# Nanobody mutations against a putative quinol monooxygenase

The target was a putative quinol monooxygenase from Uliginosibacterium paludis: MRPERELSSGGVPRRSQLPHCRLLQSKRNGNVMEAIHLLVLIETQPGKRAIQIEAFEALRPLVLAEPGCIQYELFSDDEDENRFILVEKWASREALVAHGKTAHMVAAVARNPGFRAKPASVIRMSPVGN

The starting nanobody, numbered sequentially along its chain, was: QVQLVESGGGSVQAGGSLRLSCVASGDTFDLNTLGWFRQAPGKEREGVAALHKPVGITYYADSVKGRFTVSLDNAKNTVYLQMNSLKPEDTALYYCAASDFSHYLTLSRSWYDYWGQGTQVTVSA

This is the structural model for those sequences.
């Protein structure tokens, strides 16, 4: 049975079977409407693990209060005490841009080299399903 | 609405120096992470140097530490890559890159949304 063949003769041609997809693109600039997902790989200097955790615990409440922050969670790598994975989700590109300009993030960027072994690796990612 | 234009590439013998320039134009107010990348024939594009504009900190790939220096002239919206003690393995197409996102200093390519067309650097043995 084909849903697109329900139209009677003389009727308007059937639209796409996925009208929900059209709503998700209601603003042609998808960056305004689409969430941004980040996977951030962090490595601390030897002996500096606790400083990373303390910095994150101080930072997280401020970040979660920002407009458009959906997820901000730090995980430890079970195979390496000095490695962490930060998972972030932002409601829009604009929210992520504003996040970087906050006083608490500017301060964090300045402090991070004191306890991190190297700059974070950042992977931008997309959900495959939901 | 952001353009990045590199210049200063060329041919040089091993041990020589070059300075690359990247002029940024357009809506540059919020370009806060600046980087240099390179791509040799048959290889993936790799990060070489990055600069965090608001804090002024820099980071370099291990292969270029001590030889390359990234710097910024804010008045000219120009980022530089000073390349000293050049080696044949530095031969590549060099790209300037920039990001509106300002809270990671990183050599991760996916952080950067704005890219120049590249300038060729060739280092002969």
């Amino acid at each position: 049975m084909r849903p697109e063949r329900e139209l009677s003769s003389g009727g308007v041609p059937r639209r796409s079977q996925l009208p929900h997809c059209r709503l998700l693109q209601s603003k042609r600039n998808g960056n305004v409407m689409e969430a941004i997902h980040l996977l951030v790989l962090i490595e601390t200097q030897p002996g500096k693990r606790a400083i990373q955790i303390e910095a994150f615990e101080a930072l997280r409440p401020l970040v979660l209060a920002e407009p458009g922050c959906i997820q901000y969670e730090l995980f430890s790598d079970d195979e390496d005490e000095n490695r962490f994975i930060l998972v972030e989700k932002w409601a829009s590109r604009e929210a992520l841009v504003a996040h970087g300009k906050t006083a608490h993030m500017v301060a964090a960027v300045a402090r991070n080299p004191g306890f991190r072994a190297k700059p974070a690796s950042v992977i931008r990612m997309s959900p495959v399903g939901n | 609405q952001v353009q990045l234009v590199e210049s200063g590439g060329g041919s040089v013998q091993a041990g020589g120096s070059l300075r690359l320039s990247c002029v940024a134009s357009g809506d540059t107010f919020d370009l806060n992470t600046l980087g240099w990348f390179r791509q040799a024939p048959g290889k993936e594009r790799e990060g070489v140097a990055a600069l965090h504009k608001p804090v002024g900190i820099t980071y370099y790939a291990d292969s270029v530490k001590g030889r390359f220096t990234v710097s910024l002239d804010n008045a000219k919206n120009t980022v530089y890559l000073q390349m000293n003690s050049l080696k044949p393995e530095d031969t590549a197409l060099y790209y300037c890159a920039a990001s509106d996102f300002s809270h990671y200093l990183t050599l991760s390519r996916s952080w950067y949304d704005y890219w120049g067309q590249g300038t060729q650097v060739t280092v002969s043995a």

All structures and binding effects described here were computed, and none was measured.

## CDR3 and the target's strands

The first candidate carried Tyr104His in the binder's CDR3, where the tyrosine lay against target Val40, Ala120 and Val122 and hydrogen-bonded to Glu88. Introducing it increased the predicted affinity, and this design became the current lead. Histidine kept the Glu88 bond and both valine contacts, while binder His103 also bonded to Glu88. A smaller polar ring may have fitted better between the valines and the carboxylate.

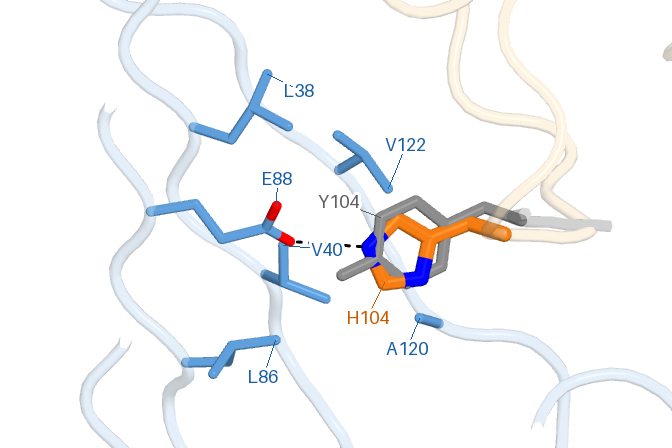
Tyr104His is shown near target Val40, Glu88 and Val122, with the old side chain gray, the new one orange and target residues blue. Dashes in these pictures mark polar contacts in a single prediction; the description keeps to bonds found in a majority of the models.

Next came His52Lys/Phe101Ile/Thr106Trp. Binder His52, in CDR2, touched target Val109, and Phe101 rested on the helix bearing Arg93, Leu96 and Val97. Binder Thr106 bonded to the target's Ala120 backbone and leaned on Val122. Predicted binding after these mutations was much weaker. No reliable pose emerged, so the contacts offered no explanation.

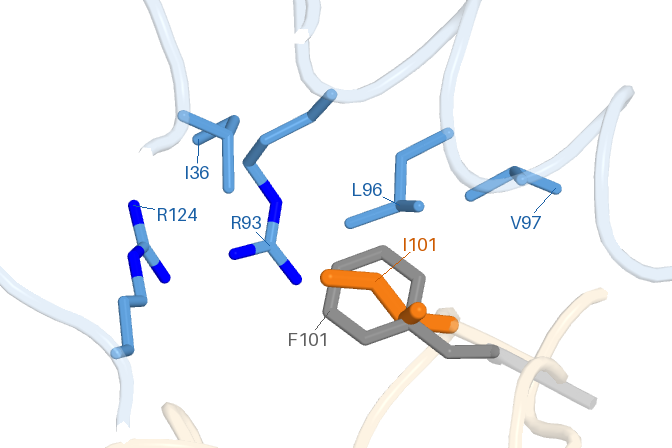
Phe101Ile is shown with target Arg93, Leu96 and Val97.

Asp100Leu/Thr106Asp replaced the binder aspartate paired with target Arg93, along with the same threonine. With both introduced, the computed affinity fell steeply. Leu100 reached target Val97 but could not form the salt bridge, and Asp106 only grazed Val122, without the Ala120 bond. Either loss could have outweighed the added nonpolar contact.

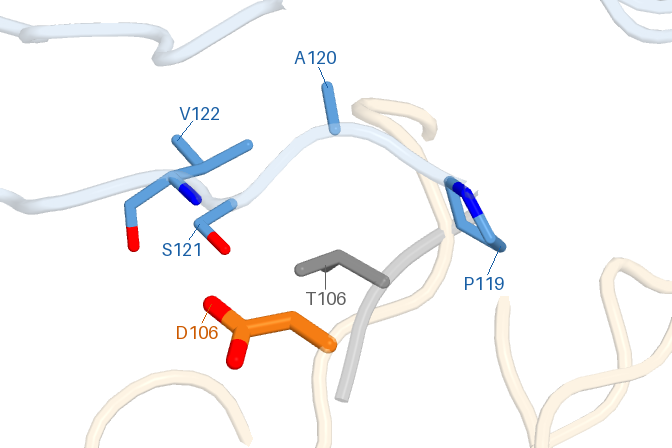
Thr106Asp is shown beside target Ala120 and Val122.

Ile57Val/His104Tyr/Thr106Gly shortened a CDR2 residue that brushed target Val109 and Pro113, restored the tyrosine beside Glu88, and removed the threonine side chain from Ala120 and Val122. With these included, the binder was predicted to underperform the current lead badly. Val57 remained peripheral, Tyr104 retained only its Val122 contact, and Gly106 made no lasting contact. The loop probably lost support along the target's strands.

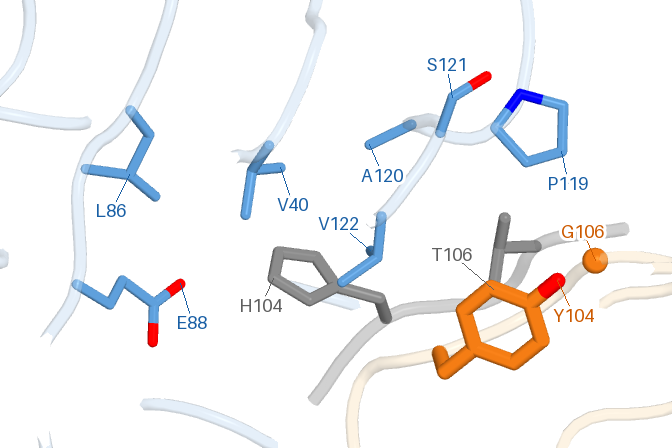
His104Tyr and Thr106Gly are shown with target Val40, Glu88, Ala120 and Val122.

Thr106Met changed only the threonine that held target Ala120 and Val122. Swapped into the current lead, it severely impaired modelled binding. Methionine found no stable contact, the pose moved, and binder His104 lost target Val40 and Glu88. This suggested that threonine's short, branched shape and hydroxyl together helped position the loop.

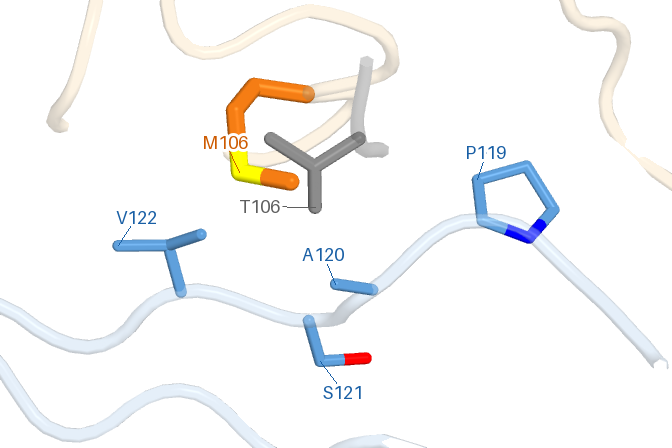
Thr106Met is shown along target Pro119 to Val122.

Ser108Tyr/Ser110Trp replaced CDR3 serines that both bonded to the target's Val122 backbone, with Ser110 also engaging Arg124. The direction of predicted binding was sharply downward. In a shifted pose, Tyr108 lay on target Val122 and Ile123, and Trp110 on Ile36, Leu38 and Arg124. The serines' hydrogen bonds disappeared, as did the salt bridge from binder Asp113 to target Arg124. Extra nonpolar surface apparently could not replace those polar links.

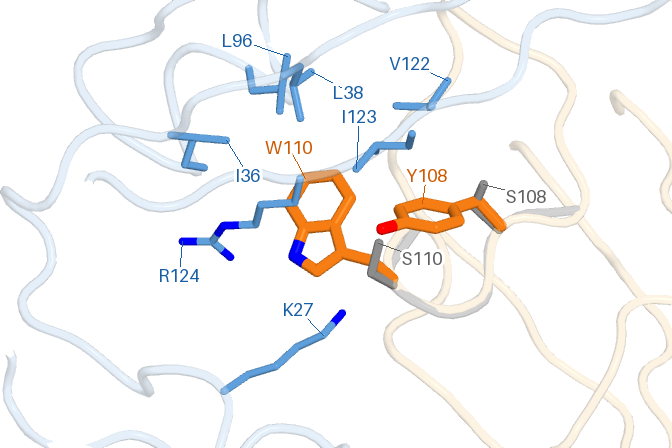
Ser108Tyr and Ser110Trp are shown near target Leu38, Val122 and Arg124, with the old binder overlaid on the new pose.

## The helical face

His52Val/Phe101Thr altered the binder rings resting on target Val109 and on Arg93, Leu96 and Val97, respectively. Introducing the pair greatly decreased the predicted affinity. Val52 scarcely reached Val109, and Thr101 kept Leu96 and Val97 but lost Arg93. The shorter side chains probably covered the helices less well, although their separate effects were unresolved.

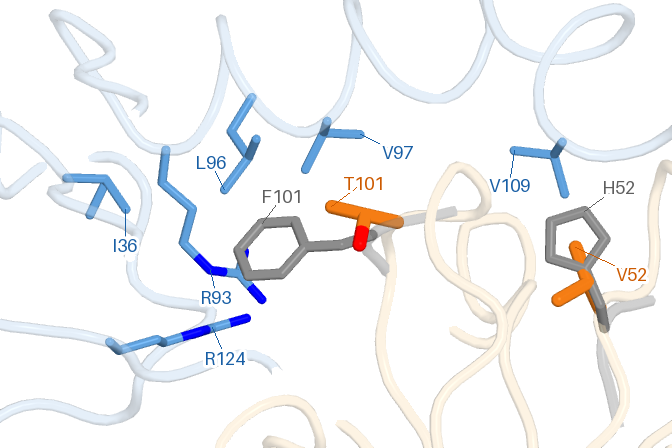
His52Val and Phe101Thr are shown with target Arg93, Leu96, Val97 and Val109.

Ser102Ile removed the CDR3 hydroxyl that bonded to the backbone of target Gly100. Binding after this single mutation was computed to be far weaker. The binder moved, Ile102 merely skimmed target Val122, and binder His103 lost target Glu88, Leu96 and Met105. So close an approach to the helix likely required a small hydrogen-bonding residue.

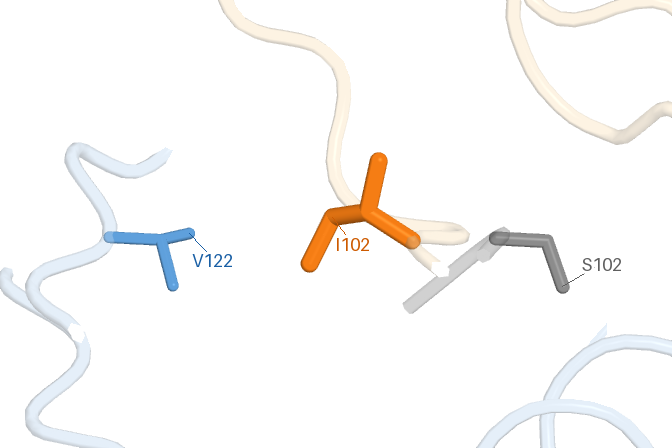
Ser102Ile is shown near target Val122, with the old binder overlaid on the new pose.

## CDR3 from the strands to the helix

In Leu105Val/Ser108Arg, the outgoing binder leucine lightly touched target Pro119 and Ala120, while the serine bonded to and rested on Val122. With these introduced, the expected affinity dropped a long way. Val105 stayed marginal, and Arg108 touched Val122 without bonding to it. Binder Thr106 and Ser110 also lost their bonds to the target backbone, suggesting that these neighboring links depended on one another.

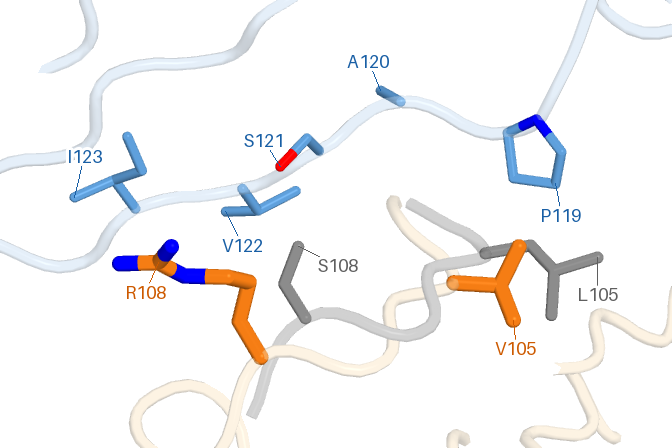
Leu105Val and Ser108Arg are shown along target Pro119 to Ile123.

Thr106Asn/Asp113Tyr/Tyr114Leu changed the threonine at target Ala120 and Val122, the aspartate paired with Arg93 and Arg124, and a tyrosine that grazed Arg93. Carrying all three, the binder was predicted to trail the current lead by a wide margin. Asn106 kept Val122 but not the Ala120 bond, Tyr113 hardly met Arg93, and Leu114 had no consistent partner. Losing the charge pairing and the backbone bond plausibly both hurt.

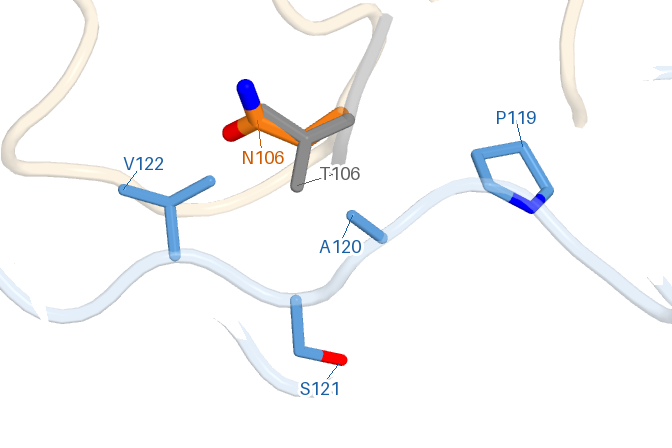
Thr106Asn is shown beside target Ala120 and Val122.

Pro54Ala/Leu105Phe/Trp111Tyr combined a CDR2 proline without steady target contact, the leucine skimming target Pro119 and Ala120, and a tryptophan lying on Val122. Swapped into the current lead, the set boosted predicted binding and was carried forward. Ala54 stayed clear, Tyr111 preserved the Val122 contact, and the backbone of Phe105 bonded to that of target Ala120. Binder His103 lost target Glu88 and Met105. The new bond may have helped, but no mutation was tested alone.

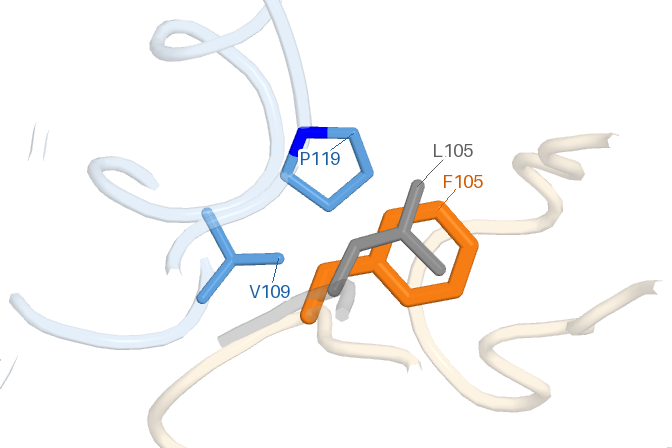
Leu105Phe is shown with target Val109 and Pro119.

Asp30Ala/His103Ser replaced a CDR1 aspartate paired with target Lys101 and a CDR3 histidine touching Leu38, Leu96 and His99. Predicted binding moved upward, and this candidate became the current lead. Ala30 made no steady contact, Ser103 kept only His99, and binder Phe101 gained target Arg124. These contacts did not readily explain the improvement, though a smaller residue at 103 might have eased crowding.

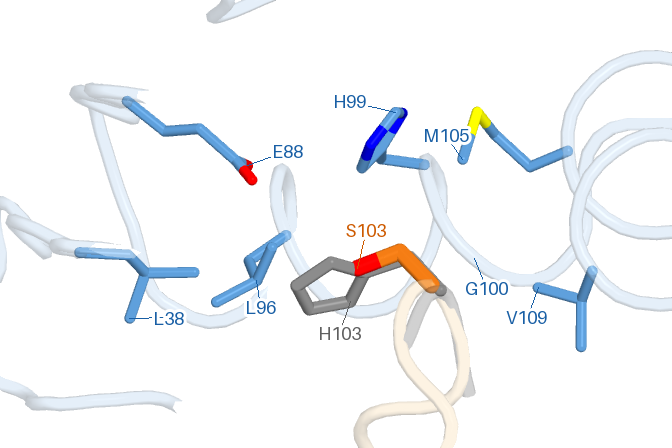
His103Ser is shown among target Leu38, Leu96 and His99.

Thr106Asn/Tyr111Val changed two binder residues lying on target Val122, the threonine also being bonded to Ala120. Introducing them decreased the modelled affinity substantially. Both replacements still touched Val122, but binder positions 102, 105 and 106 lost their bonds to the target backbone. Asparagine, though polar, again seemed unable to reproduce threonine's geometry, and Val111 may also have contributed.

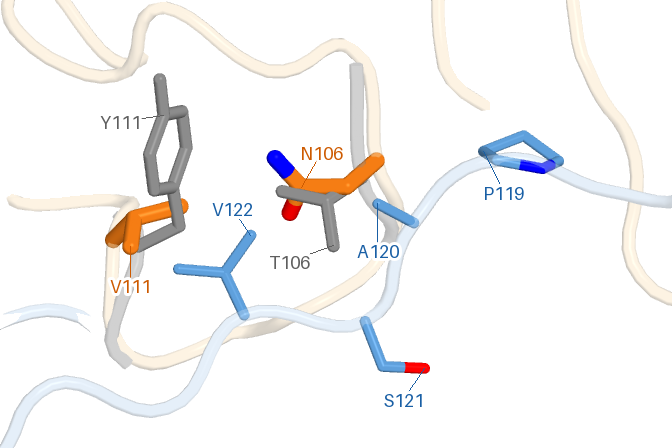
Thr106Asn and Tyr111Val are shown near target Ala120 and Val122.

## CDR2 and the neighboring loops

Ile57Leu altered the CDR2 residue that brushed target Val109 and Pro113. Predicted binding afterward was about the same, and the current lead stayed. Leucine settled more fully against both residues, so added contact at this edge apparently counted for little.

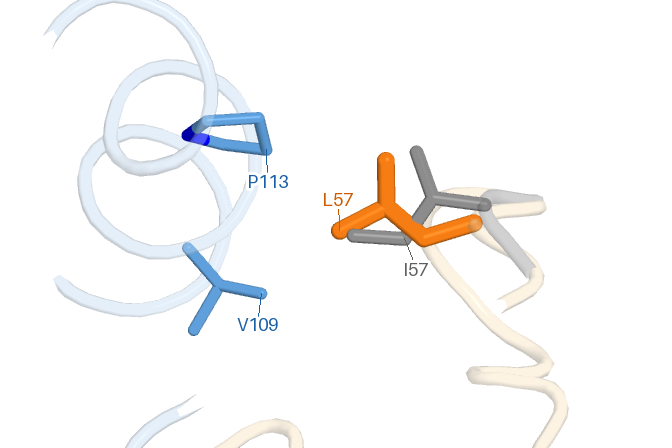
Ile57Leu is shown with target Val109 and Pro113.

Asn32Gly/Ile57Leu/Phe105Leu paired that same CDR2 mutation with changes to a CDR1 asparagine grazing target Lys101 and the phenylalanine whose backbone bonded to Ala120. With these introduced, the computed affinity held roughly steady, and they were not retained. Gly32 had no lasting contact, Leu57 again lay on Val109 and Pro113, and Leu105 lost the Ala120 bond. That bond therefore looked dispensable, unless other changes compensated, such as a new backbone bond from binder Ala30 to target Lys101.

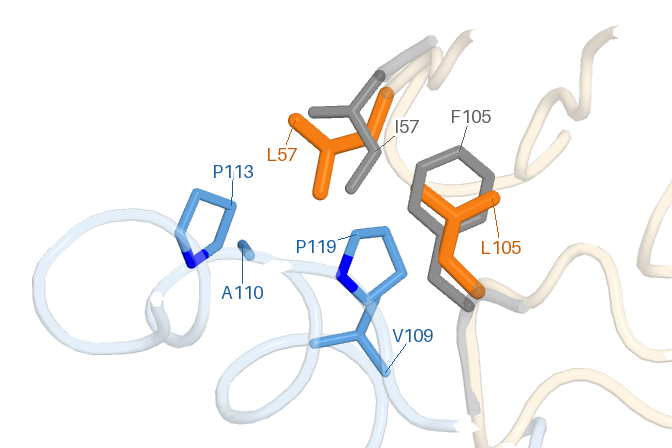
Ile57Leu and Phe105Leu are shown with target Val109, Pro113 and Pro119.

His52Ile/Thr106Phe replaced the binder histidine on target Val109 and the threonine at Ala120 and Val122. With this pair included, the binder was expected to fall well short of the current lead. No dependable pose was obtained. The result fitted a need for threonine at 106, without excluding a cost from Ile52.

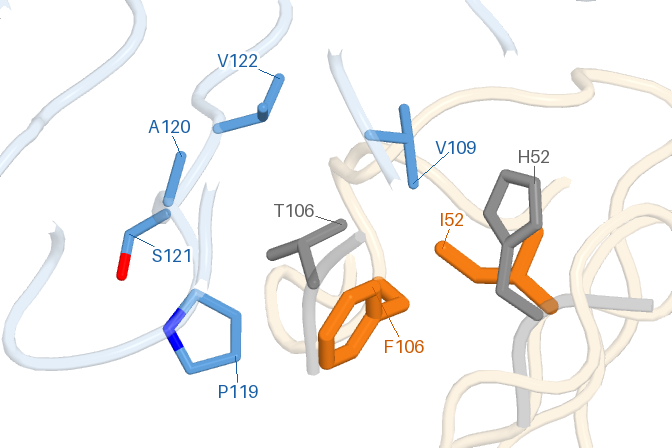
His52Ile and Thr106Phe are shown near target Val109, Ala120 and Val122.

Tyr59Phe/His104Met/Thr106Tyr changed the CDR2 tyrosine on target Pro119, the histidine at Val40, Glu88 and Val122, and the threonine at Ala120 and Val122. Swapped into the current lead, these mutations strongly impaired predicted binding. The pose was too uncertain to interpret, although methionine would be a poor hydrogen-bond partner for Glu88.

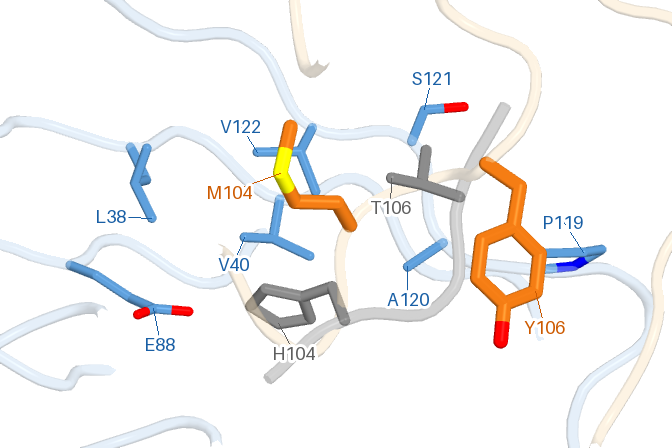
His104Met and Thr106Tyr are shown with target Val40, Glu88, Ala120 and Val122.

## The complex and the target's preferences

The best design carried Asp30Ala/Pro54Ala/His103Ser/Tyr104His/Leu105Phe/Trp111Tyr. It had a confidently modelled interface and was predicted to bind far better than the starting nanobody.

Its sequence was: QVQLVESGGGSVQAGGSLRLSCVASGDTFALNTLGWFRQAPGKEREGVAALHKAVGITYYADSVKGRFTVSLDNAKNTVYLQMNSLKPEDTALYYCAASDFSSHFTLSRSYYDYWGQGTQVTVSA

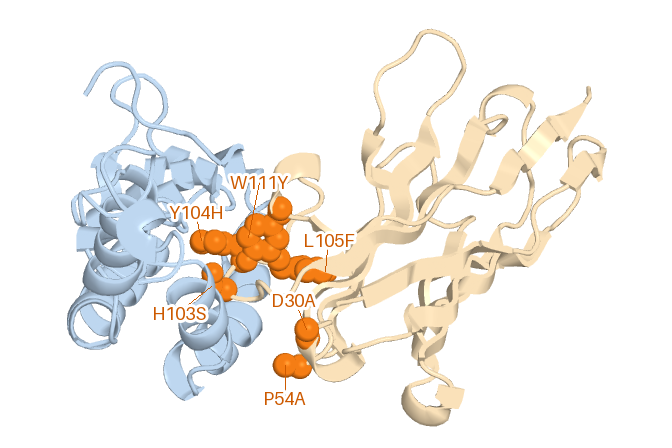
The final complex is shown with the target pale blue, the binder pale orange and side chains that differ from the start as orange spheres.

The predictions favored a CDR3 that met the target's backbone with small hydroxyl side chains: binder Ser102 at target Gly100, Thr106 at Ala120, and Ser108 and Ser110 at Val122. The evidence was clearest for Ser102 and Thr106, where single mutations caused large predicted losses. At binder position 104, histidine was preferred to tyrosine for bonding to target Glu88 beside Val40 and Val122.

With less certainty, because mutations came in groups, the predictions favored acidic residues at binder positions 100 and 113 facing the target's Arg93 and Arg124. They also favored rings: binder Phe101 on the target's Leu96 and Val97, His52 on Val109, and Tyr111 on Val122. Binder positions 30, 32, 54, 57, 103 and 105 tolerated at least some change.

The changes to avoid, by these predictions, were replacing the small hydroxyl residues and giving up the arginine salt bridges, even in exchange for new nonpolar contacts.